# Fitting a minibinder to a DUF4188 domain-containing protein

The site on this DUF4188 domain-containing protein poses a mixed chemical problem: aromatic and aliphatic side chains lie among arginines, spread over helices, strands and loops. A binder has to cover the hydrophobic surface without leaving charges or backbone groups buried and unpaired. Here an 80-residue minibinder is mutated in steps, each compared with the parent sequence, the best design so far. All structures are computed, so every effect on binding is a prediction rather than a measurement.

Target: MSDVVLRGRMTAEADGDVVVFLIGMRINRFRAVRAWLPVFRAMPRMLRELAAEPAHGLLAHRLLLSGPREFAVIQYWECADKLLSYASAGDAEHRPAWAAFNRRARAADGAVGVWHETYVVPAGSREAIYIDMPRYGLAAAYPAVPVRSGRDRAAQRLGAGAEA

Starting binder: MFIVVNDEDQMYAMLIVNMAKMMMSGDFGDDDDDDDEDDRKFLLKVIVFLFKNLPPENKKFVLRQLYDFLKNGGSPDSLF

Backbone model:
């Protein structure tokens, strides 16, 4: 992959709501491999399913490590409806990996913890800045564009989104 | 090279490094039971299985991380 640096002050051009989904796990009892390994394996399976079918609505993601036992993914979604549809697939024989992730964690009796957070962020309630970065974060999900005149401060960028 | 950083193979490579380092240091977590030789043997089998299924580049990464760990007297925290 090219990691071409976009010189200058950039932001992401997104009209309407932006959906951010955070999902992660913590291995609490490392020796309980039979309990936590299936939960761990569900995370890359989820990413593989989403990559294989863009119609699911995942726009971009980033793997995060927080200490030796914690894995998390930041996900940018096209809209909340598509995220919720993926999460709640109605056919048990075709359940998405995310549903398996949650089911297996509940069966692990505390050997692994899981979490997620969902944010639907309207225009005017978000801002992003990237300086001399490749396409990154929100600017990997949406077009990276130069910061416009008069929007050099975070307060200005938050106010500008509210007028859209 | 950059493709490996944010994909499934890199996730497994990092898991293998963590498993091996914790096994060598004996740090198994917040609520550890007494050490059991069968548990250690099973963990080793899982590490070997996962390692054998890695692409060559990720195998090299794992081996480099473990070499550096052993050379430096080993702390699981030193790599992450």
């Amino acid at each position: 992959m090219s990691d071409v640096v976009l010189r200058g002050r950039m932001t992401a051009e997104a009209d309407g709501d932006v959906v951010v989904f955070l999902i992660g796990m913590r291995i609490n009892r490392f020796r309980a491999v039979r309990a936590w390994l299936p939960v761990f394996r569900a995370m890359p399976r989820m990413l593989r399913e989403l990559a294989a079918e863009p119609a699911h609505g995942l726009l971009a993601h980033r793997l995060l490590l927080s200490g030796p036992r914690e894995f998390a993914v930041i996900q940018y979604w096209e809209c909340a409806d598509k995220l919720l549809s993926y999460a709640s697939a109605g056919d048990a024989e075709h359940r998405p990996a995310w549903a398996a992730f949650n089911r297996r964690a509940r069966a692990a009796d505390g050997a692994v913890g899981v979490w997620h957070e969902t944010y639907v962020v309207p225009a005017g309630s978000r801002e992003a800045i990237y300086i001399d970065m490749p396409r990154y974060g929100l600017a990997a999900a949406y077009p990276a564009v130069p910061v416009r005149s008069g929007r050099d401060r975070a307060a200005q960028r938050l106010g500008a989104g509210a007028e859209a | 090279m950059f493709i490996v950083v944010n994909d499934e193979d890199q996730m497994y490579a990092m898991l293998i490094v963590n498993m091996a380092k914790m096994m060598m240091s004996g740090d198994f977590g917040d609520d550890d039971d007494d050490d059991d030789e069968d548990d250690r043997k099973f963990l080793l089998k899982v590490i070997v299985f996962l390692f054998k299924n890695l692409p060559p580049e990720n195998k090299k990464f794992v081996l480099r991380q473990l070499y550096d760990f052993l050379k430096n007297g080993g702390s699981p925290d030193s790599l992450f």

Mutations always refer to the binder, which meets the target through two helices and their neighboring loops.

1. The first step combines M11F, G29E, D30W and D34W. Met11 rests against the target's Phe40, Met43, Pro44 and Leu63. In the binder's loop, Gly29 grazes the target, Asp30 pairs with target Arg26, and the Asp34 backbone hydrogen-bonds to target Arg31. Computed binding goes down, and the parent stays. No reliable pose emerges, so the loss cannot be traced to a particular mutation.

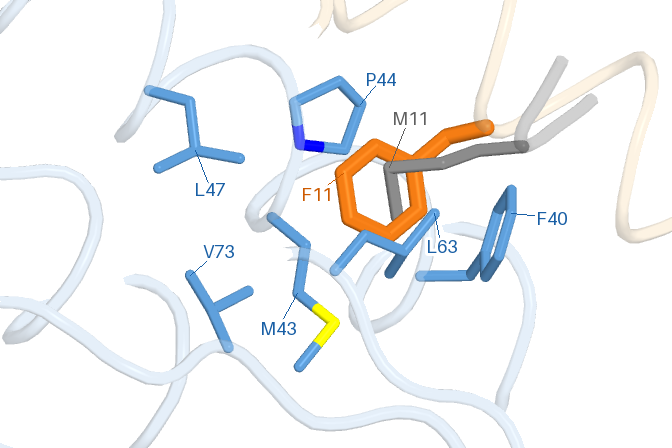
M11F near target Phe40, Met43, Pro44 and Leu63, with the old side chain gray, the new one orange and target residues blue. In every panel, a dashed line is a polar contact in that particular model; the text goes by what most predictions agree on, which may be fewer bonds.

2. F2I and V4E alter the N-terminal loop, where neither Phe2 nor Val4 has a steady target contact. The pair is expected to help and enters the parent sequence. Ile2 lies against target Leu64 and Ser66, while Glu4 touches Leu64 and forms a salt bridge with Arg62. The binder's Met1 also gains a backbone hydrogen bond to target Gly67. Together the mutations probably fasten a loose end along the target's strand.

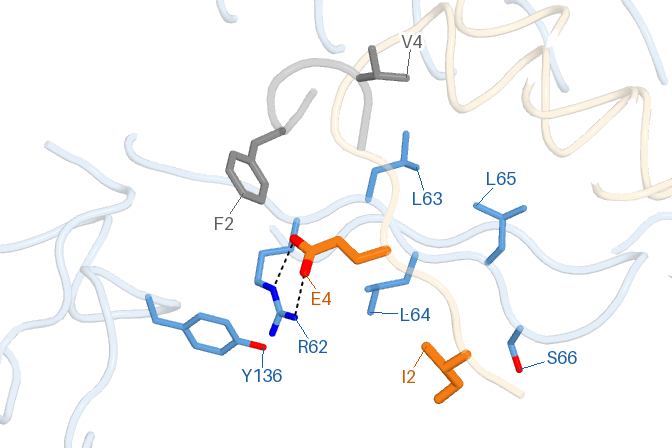
V4E and F2I beside target Arg62, Leu64 and Ser66, with the old binder laid onto the new pose.

3. Y12H changes a first-helix tyrosine that leans on target Phe40 and Arg41. The variant ranks far lower and is dropped. The complex cannot be modeled with confidence, but this lone mutation shows that the position is sensitive. Histidine's smaller, more polar ring may cover Phe40 poorly.

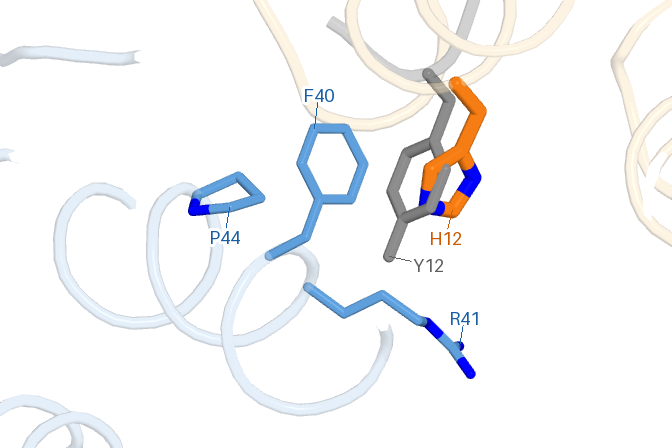
Y12H with target Phe40, Arg41 and Pro44.

4. V5L lengthens a residue that touches target Leu63 and Leu65 and shares a backbone hydrogen bond with Leu63. It is predicted to be beneficial and is carried forward. Leu5 retains those interactions and also reaches target Phe71. One extra carbon apparently fills more of this hydrophobic patch without disturbing the backbone pairing.

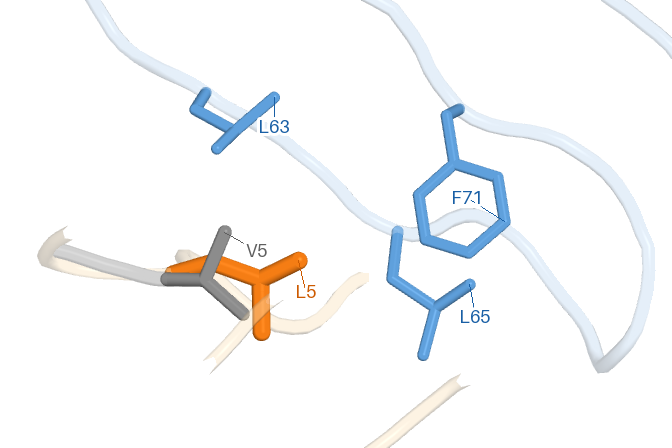
V5L with target Leu63, Leu65 and Phe71.

5. M14W, D30N, F42E and F80W arrive together. Met14 touches target Leu65, Asp30 pairs with Arg26, Phe42 covers Val33 and Arg34, and Phe80 meets Pro68. Computed binding goes up, and all four join the parent. Glu42 keeps its predecessor's contacts and adds a salt bridge to target Arg34. Trp80 spreads across the target's Phe30, Pro68 and Arg69, Trp14 stays on Leu65, and Asn30 disengages. The new charge pair and broader packing plausibly outweigh the lost bridge, though their shares are unknown.

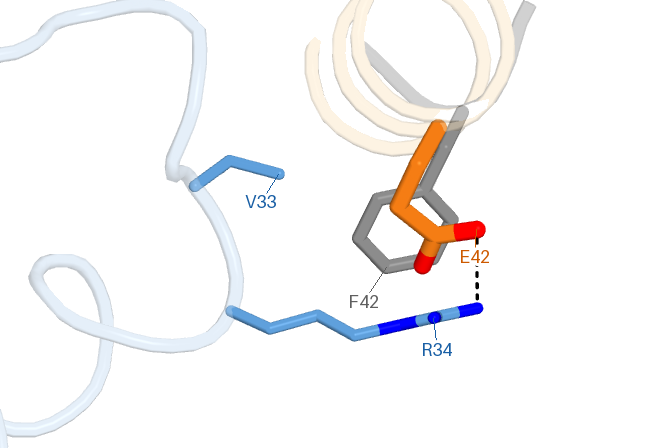
F42E with target Val33 and Arg34.

6. Next come I3Y, Y12F, D39R and L43F. Ile3 pairs with target Leu65 through its backbone, while Tyr12, Asp39 and Leu43 touch the target's Phe40, Arg31 and Val33, respectively. The set is predicted to be neutral and is not kept. Those contacts all survive, with Phe12 adding target Pro44 and Phe43 adding Phe30, while some packing fades elsewhere. The Tyr12 hydroxyl seems dispensable, although opposing effects could be canceling.

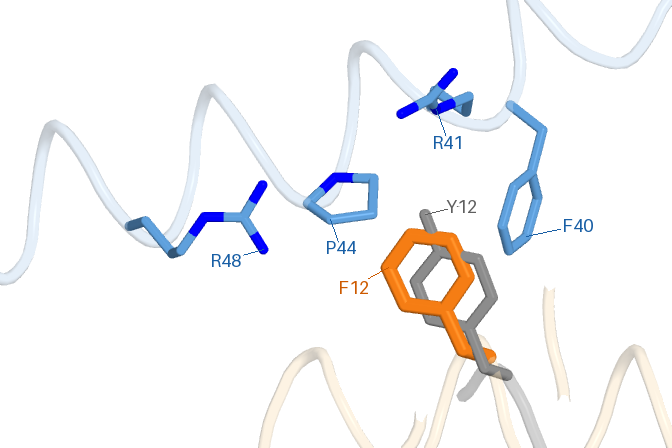
Y12F with target Phe40, Arg41, Pro44 and Arg48.

7. L5W and M11F enlarge two residues that both contact target Leu63 and Phe71, and E42Q neutralizes the partner of target Arg34. The combination is predicted to destabilize the complex greatly, so it is discarded. It yields no trustworthy pose. Two added rings may crowd the same patch, but the missing charge could also contribute.

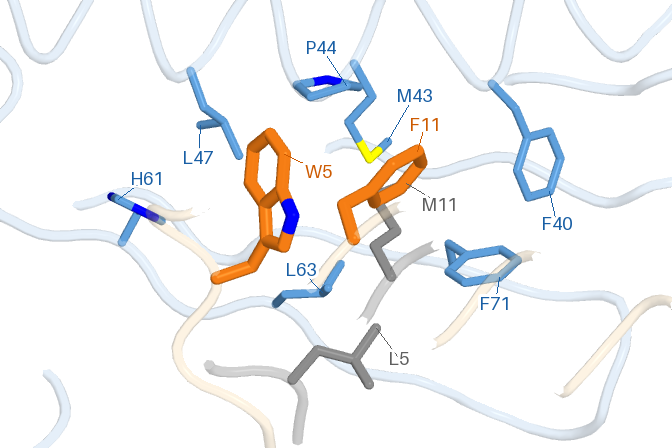
M11F and L5W among target Phe40, Met43, Leu63 and Phe71.

8. This step makes E4D, N6H, E8Q and F28M. Glu4 and Glu8 form salt bridges with target Arg62 and Arg48, Asn6 has no steady partner, and Phe28 lies on target Phe30 and Arg31. Computed binding goes down sharply, leaving the parent in place. Asp4 keeps its bridge with less packing, Gln8 offers only a hydrogen bond, His6 remains unengaged, and Met28 preserves the packing. The binder's Met1 and Ile2 lose contacts too. Weaker charge pairing and a looser N-terminus are possible causes.

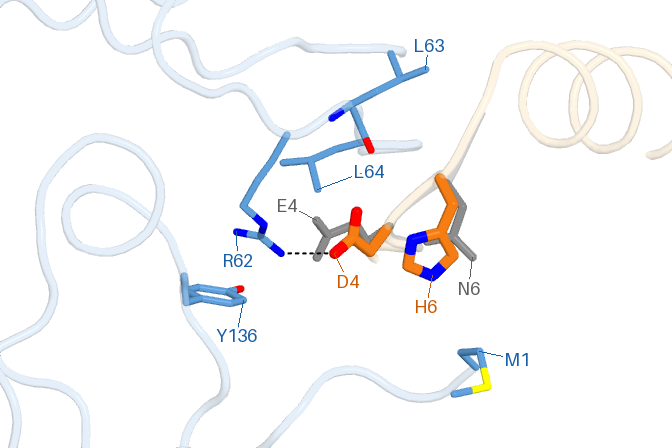
E4D and N6H near target Arg62, Leu63 and Leu64.

9. M19F replaces a methionine touching target Trp36, while E42Q again alters the salt-bridge partner of target Arg34. The pair is expected to hurt and is set aside. Phe19 finds no lasting contact, and Gln42 only brushes Arg34. Either loss could explain the decline, since glutamine mimics glutamate's shape but lacks its charge, and a rigid ring cannot bend as methionine does.

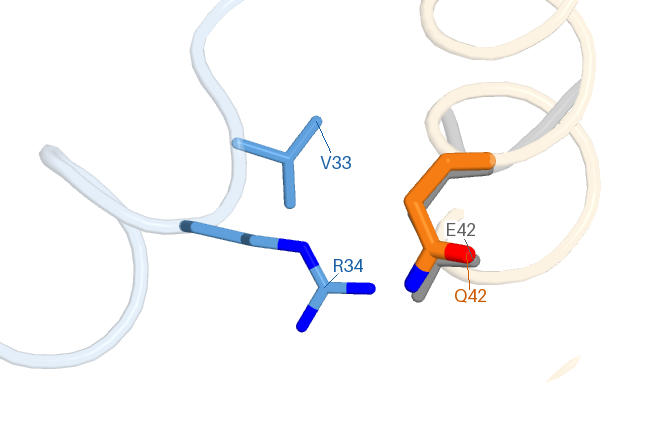
E42Q with target Val33 and Arg34.

10. E4Y, M11F and L50E change the partner of target Arg62, the methionine beside target Phe40, and a leucine that skims target Leu37 and Arg41. This design ranks much lower and is not retained. Its binding geometry is uncertain. Phe11 has now appeared repeatedly in such designs, suggesting a poor fit, though tyrosine at position 4 also gives up a negative charge.

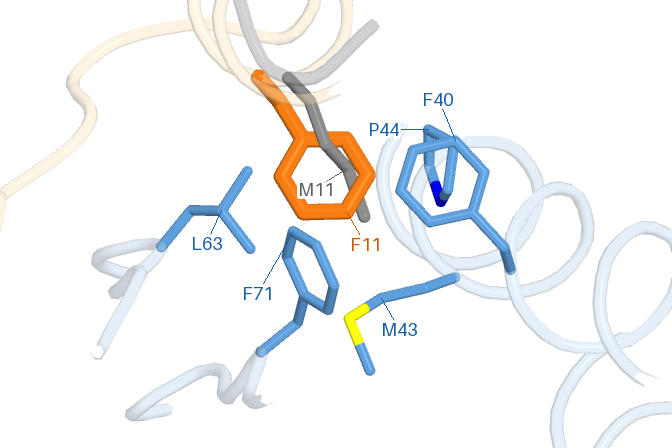
M11F with target Phe40, Met43, Pro44, Leu63 and Phe71.

11. M19A, M22A and F28L all reduce side-chain size. Met19 touches target Trp36, Met22 touches Phe30 and Pro68, and Phe28 covers Phe30 and Arg31. The trio is predicted to stabilize the complex and becomes part of the parent. Both alanines sit against target Phe30, and Leu28 keeps the packing while forming a backbone hydrogen bond with that residue. The binder's Asn18 and Asp27 gain hydrogen bonds to target Pro68 and Arg69, although some other contacts lapse. Less bulk may let the binder settle closer around Phe30.

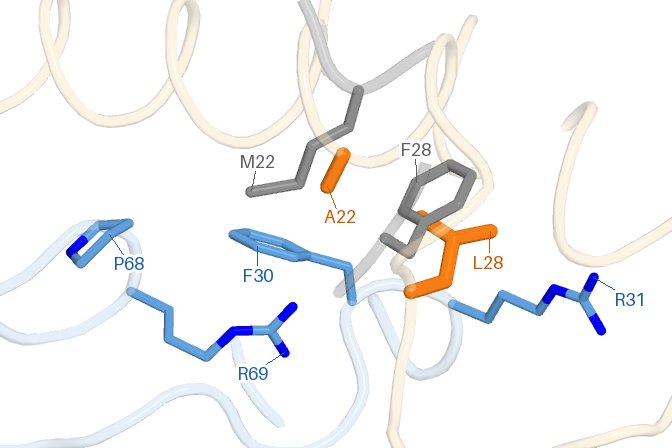
F28L and M22A with target Phe30, Arg31, Pro68 and Arg69.

12. E4V restores the original valine where Glu4 pairs with target Arg62, and A19Y places a ring where Ala19 meets target Phe30. Computed binding goes down steeply, and neither is kept. Val4 still touches target Arg62 and Leu64 but cannot form the salt bridge, and Ile2 slips off target Ser66. Tyr19 contacts only Phe30 despite its size. The lost charge pair is a likely contributor, with crowding at position 19 also possible.

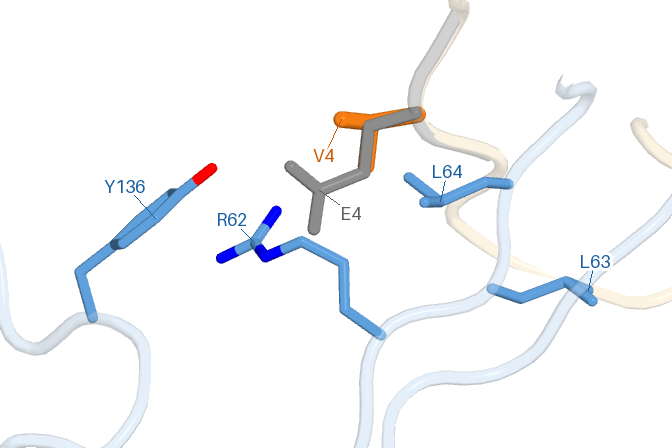
E4V with target Arg62, Leu63, Leu64 and Tyr136.

13. D7N removes the charge from an aspartate that scarcely contacts target Leu63. The mutation is predicted to be neutral, and the parent is unchanged. Asn7 is just as peripheral. With no salt bridge at stake, this charge apparently matters little.

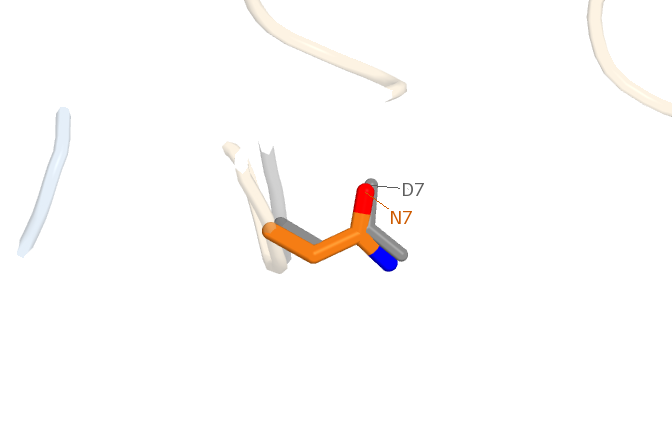
D7N, with no target residue close enough to be drawn.

14. V46A trims a second-helix valine resting on target Val33. The variant ranks about level with the parent, which is retained. Ala46 hardly reaches Val33, so that contact probably contributes little. A residue can belong to an interface without doing much to hold it together.

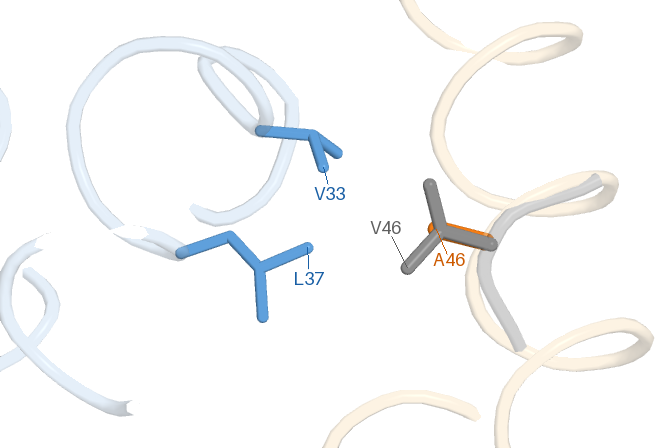
V46A with target Val33 and Leu37.

15. L5E and E42L exchange hydrophobic and acidic character. Leu5 sits among the target's Leu63, Leu64, Leu65 and Phe71, while Glu42 pairs with Arg34. The swap is predicted to be strongly deleterious and is rejected. Glu5 leaves the surface, Ile2 loses its packing, and Ile3 loses its backbone bond to target Leu65. Leu42 touches target Arg34 without a salt bridge. The cost of burying a carboxylate likely peels the N-terminal segment away.

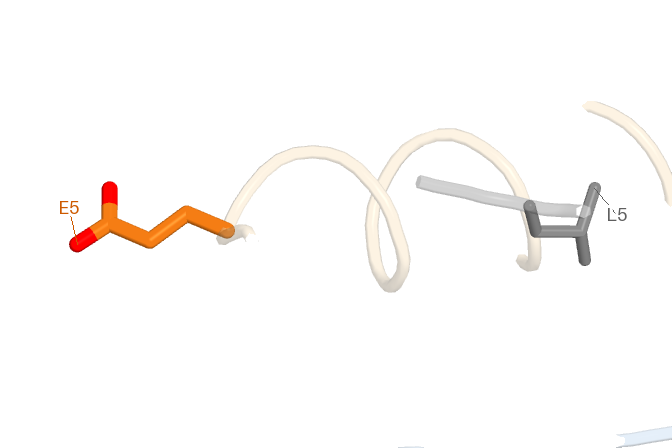
L5E, with the old binder laid onto the new pose and no target residue near enough to show.

16. E4D, M11F, L15Y and L43E are tested together. Glu4 pairs with target Arg62, Met11 and Leu15 share target Phe40 and Phe71, and Leu43 lies on target Phe30 and Val33. The set is expected to hurt considerably, so the parent stands. No dependable pose is found. Crowding along the first helix and a charge against hydrophobic surface are both plausible, but contacts cannot settle the matter.

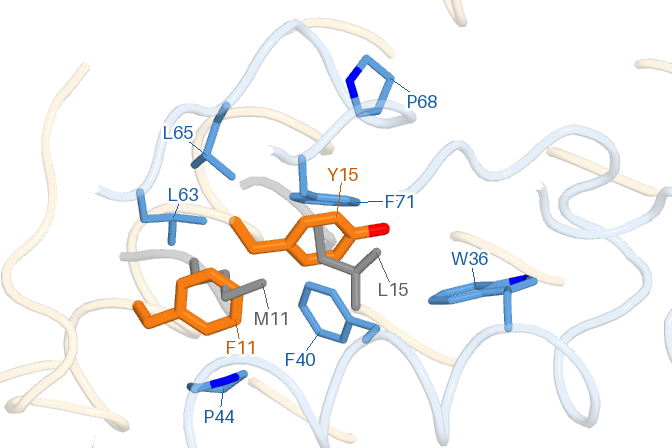
M11F and L15Y among target Trp36, Phe40, Leu63 and Phe71.

17. Y12K and L43P change a residue in each helix: Tyr12, on target Phe40, and Leu43, on target Phe30 and Val33. The design ranks lower and is dropped. Lys12 still touches Phe40, presumably through its hydrocarbon stem, while Pro43 contacts target Arg31 and Val33 but not Phe30. Lysine brings positive charge to an arginine-rich surface, and proline tends to disrupt helices, so either could be responsible.

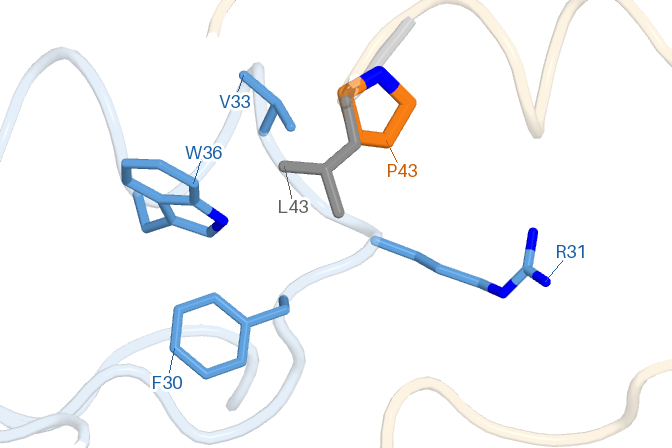
L43P with target Phe30, Arg31, Val33 and Trp36.

18. This step combines L5N, D27Q, L28F and L50F. Leu5 grips the target's strand, Asp27 forms a salt bridge with target Arg69, Leu28 lies on target Phe30 and Arg31, and Leu50 grazes target Leu37. Computed binding goes down markedly, and the mutations are not adopted. Asn5 detaches, and Ile2 and Ile3 lose their hold, much as in step 15. Gln27 keeps a backbone hydrogen bond but no salt bridge, Phe28 preserves its contacts, and Phe50 settles on Leu37. The recurring detachment suggests that position 5 suits polar side chains poorly, charged or not.

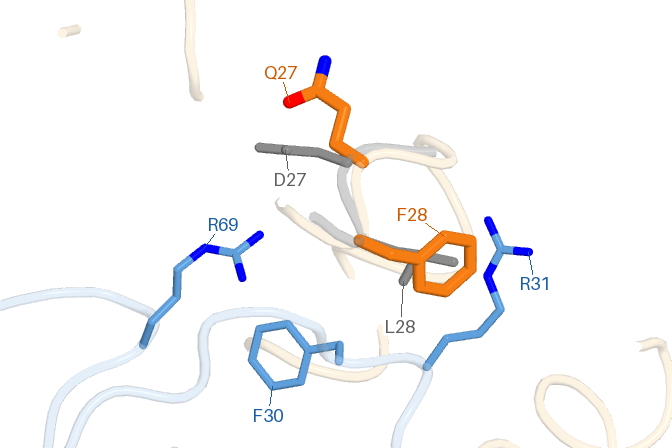
L28F and D27Q with target Phe30, Arg31 and Arg69.

The best design overall comes from step 11 and carries F2I, V4E, V5L, M14W, M19A, M22A, F28L, D30N, F42E and F80W. It ranks far higher than the start in predicted binding, and its interface is modeled with confidence.

Final binder: MIIELNDEDQMYAWLIVNAAKAMMSGDLGNDDDDDDEDDRKELLKVIVFLFKNLPPENKKFVLRQLYDFLKNGGSPDSLW

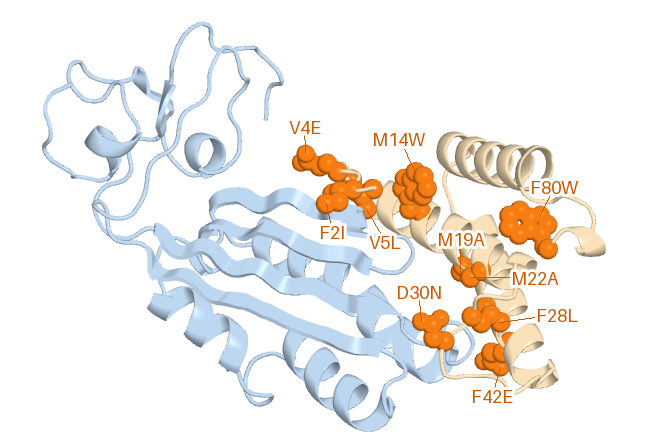
The final complex, with the target pale blue, the binder pale orange, and side chains that differ from the start as orange spheres.

The predictions favor a binder whose N-terminal segment runs along the target's strand, with Ile3 and Leu5 pairing their backbones with target Leu65 and Leu63, and Ile2 packing alongside. Leucine at position 5 is the clearest single gain. On the first helix, they favor aliphatic Met11 and Leu15 and a tyrosine, or possibly phenylalanine, at position 12 to cover target Phe40. Around target Phe30, the preferred combination is Ala19, Ala22 and Leu28, supported by Leu43.

The favored design also places acids opposite arginines: binder Glu4, Glu8, Asp27 and Glu42 meet target Arg62, Arg48, Arg69 and Arg34, respectively. Binder positions 7 and 46 appear more forgiving. The predictions argue against histidine at position 12 and, on evidence from combined mutations only, against polar residues or tryptophan at 5, phenylalanine at 11, aromatic rings at 19, proline or glutamate at 43, and removing the charges that form those salt bridges.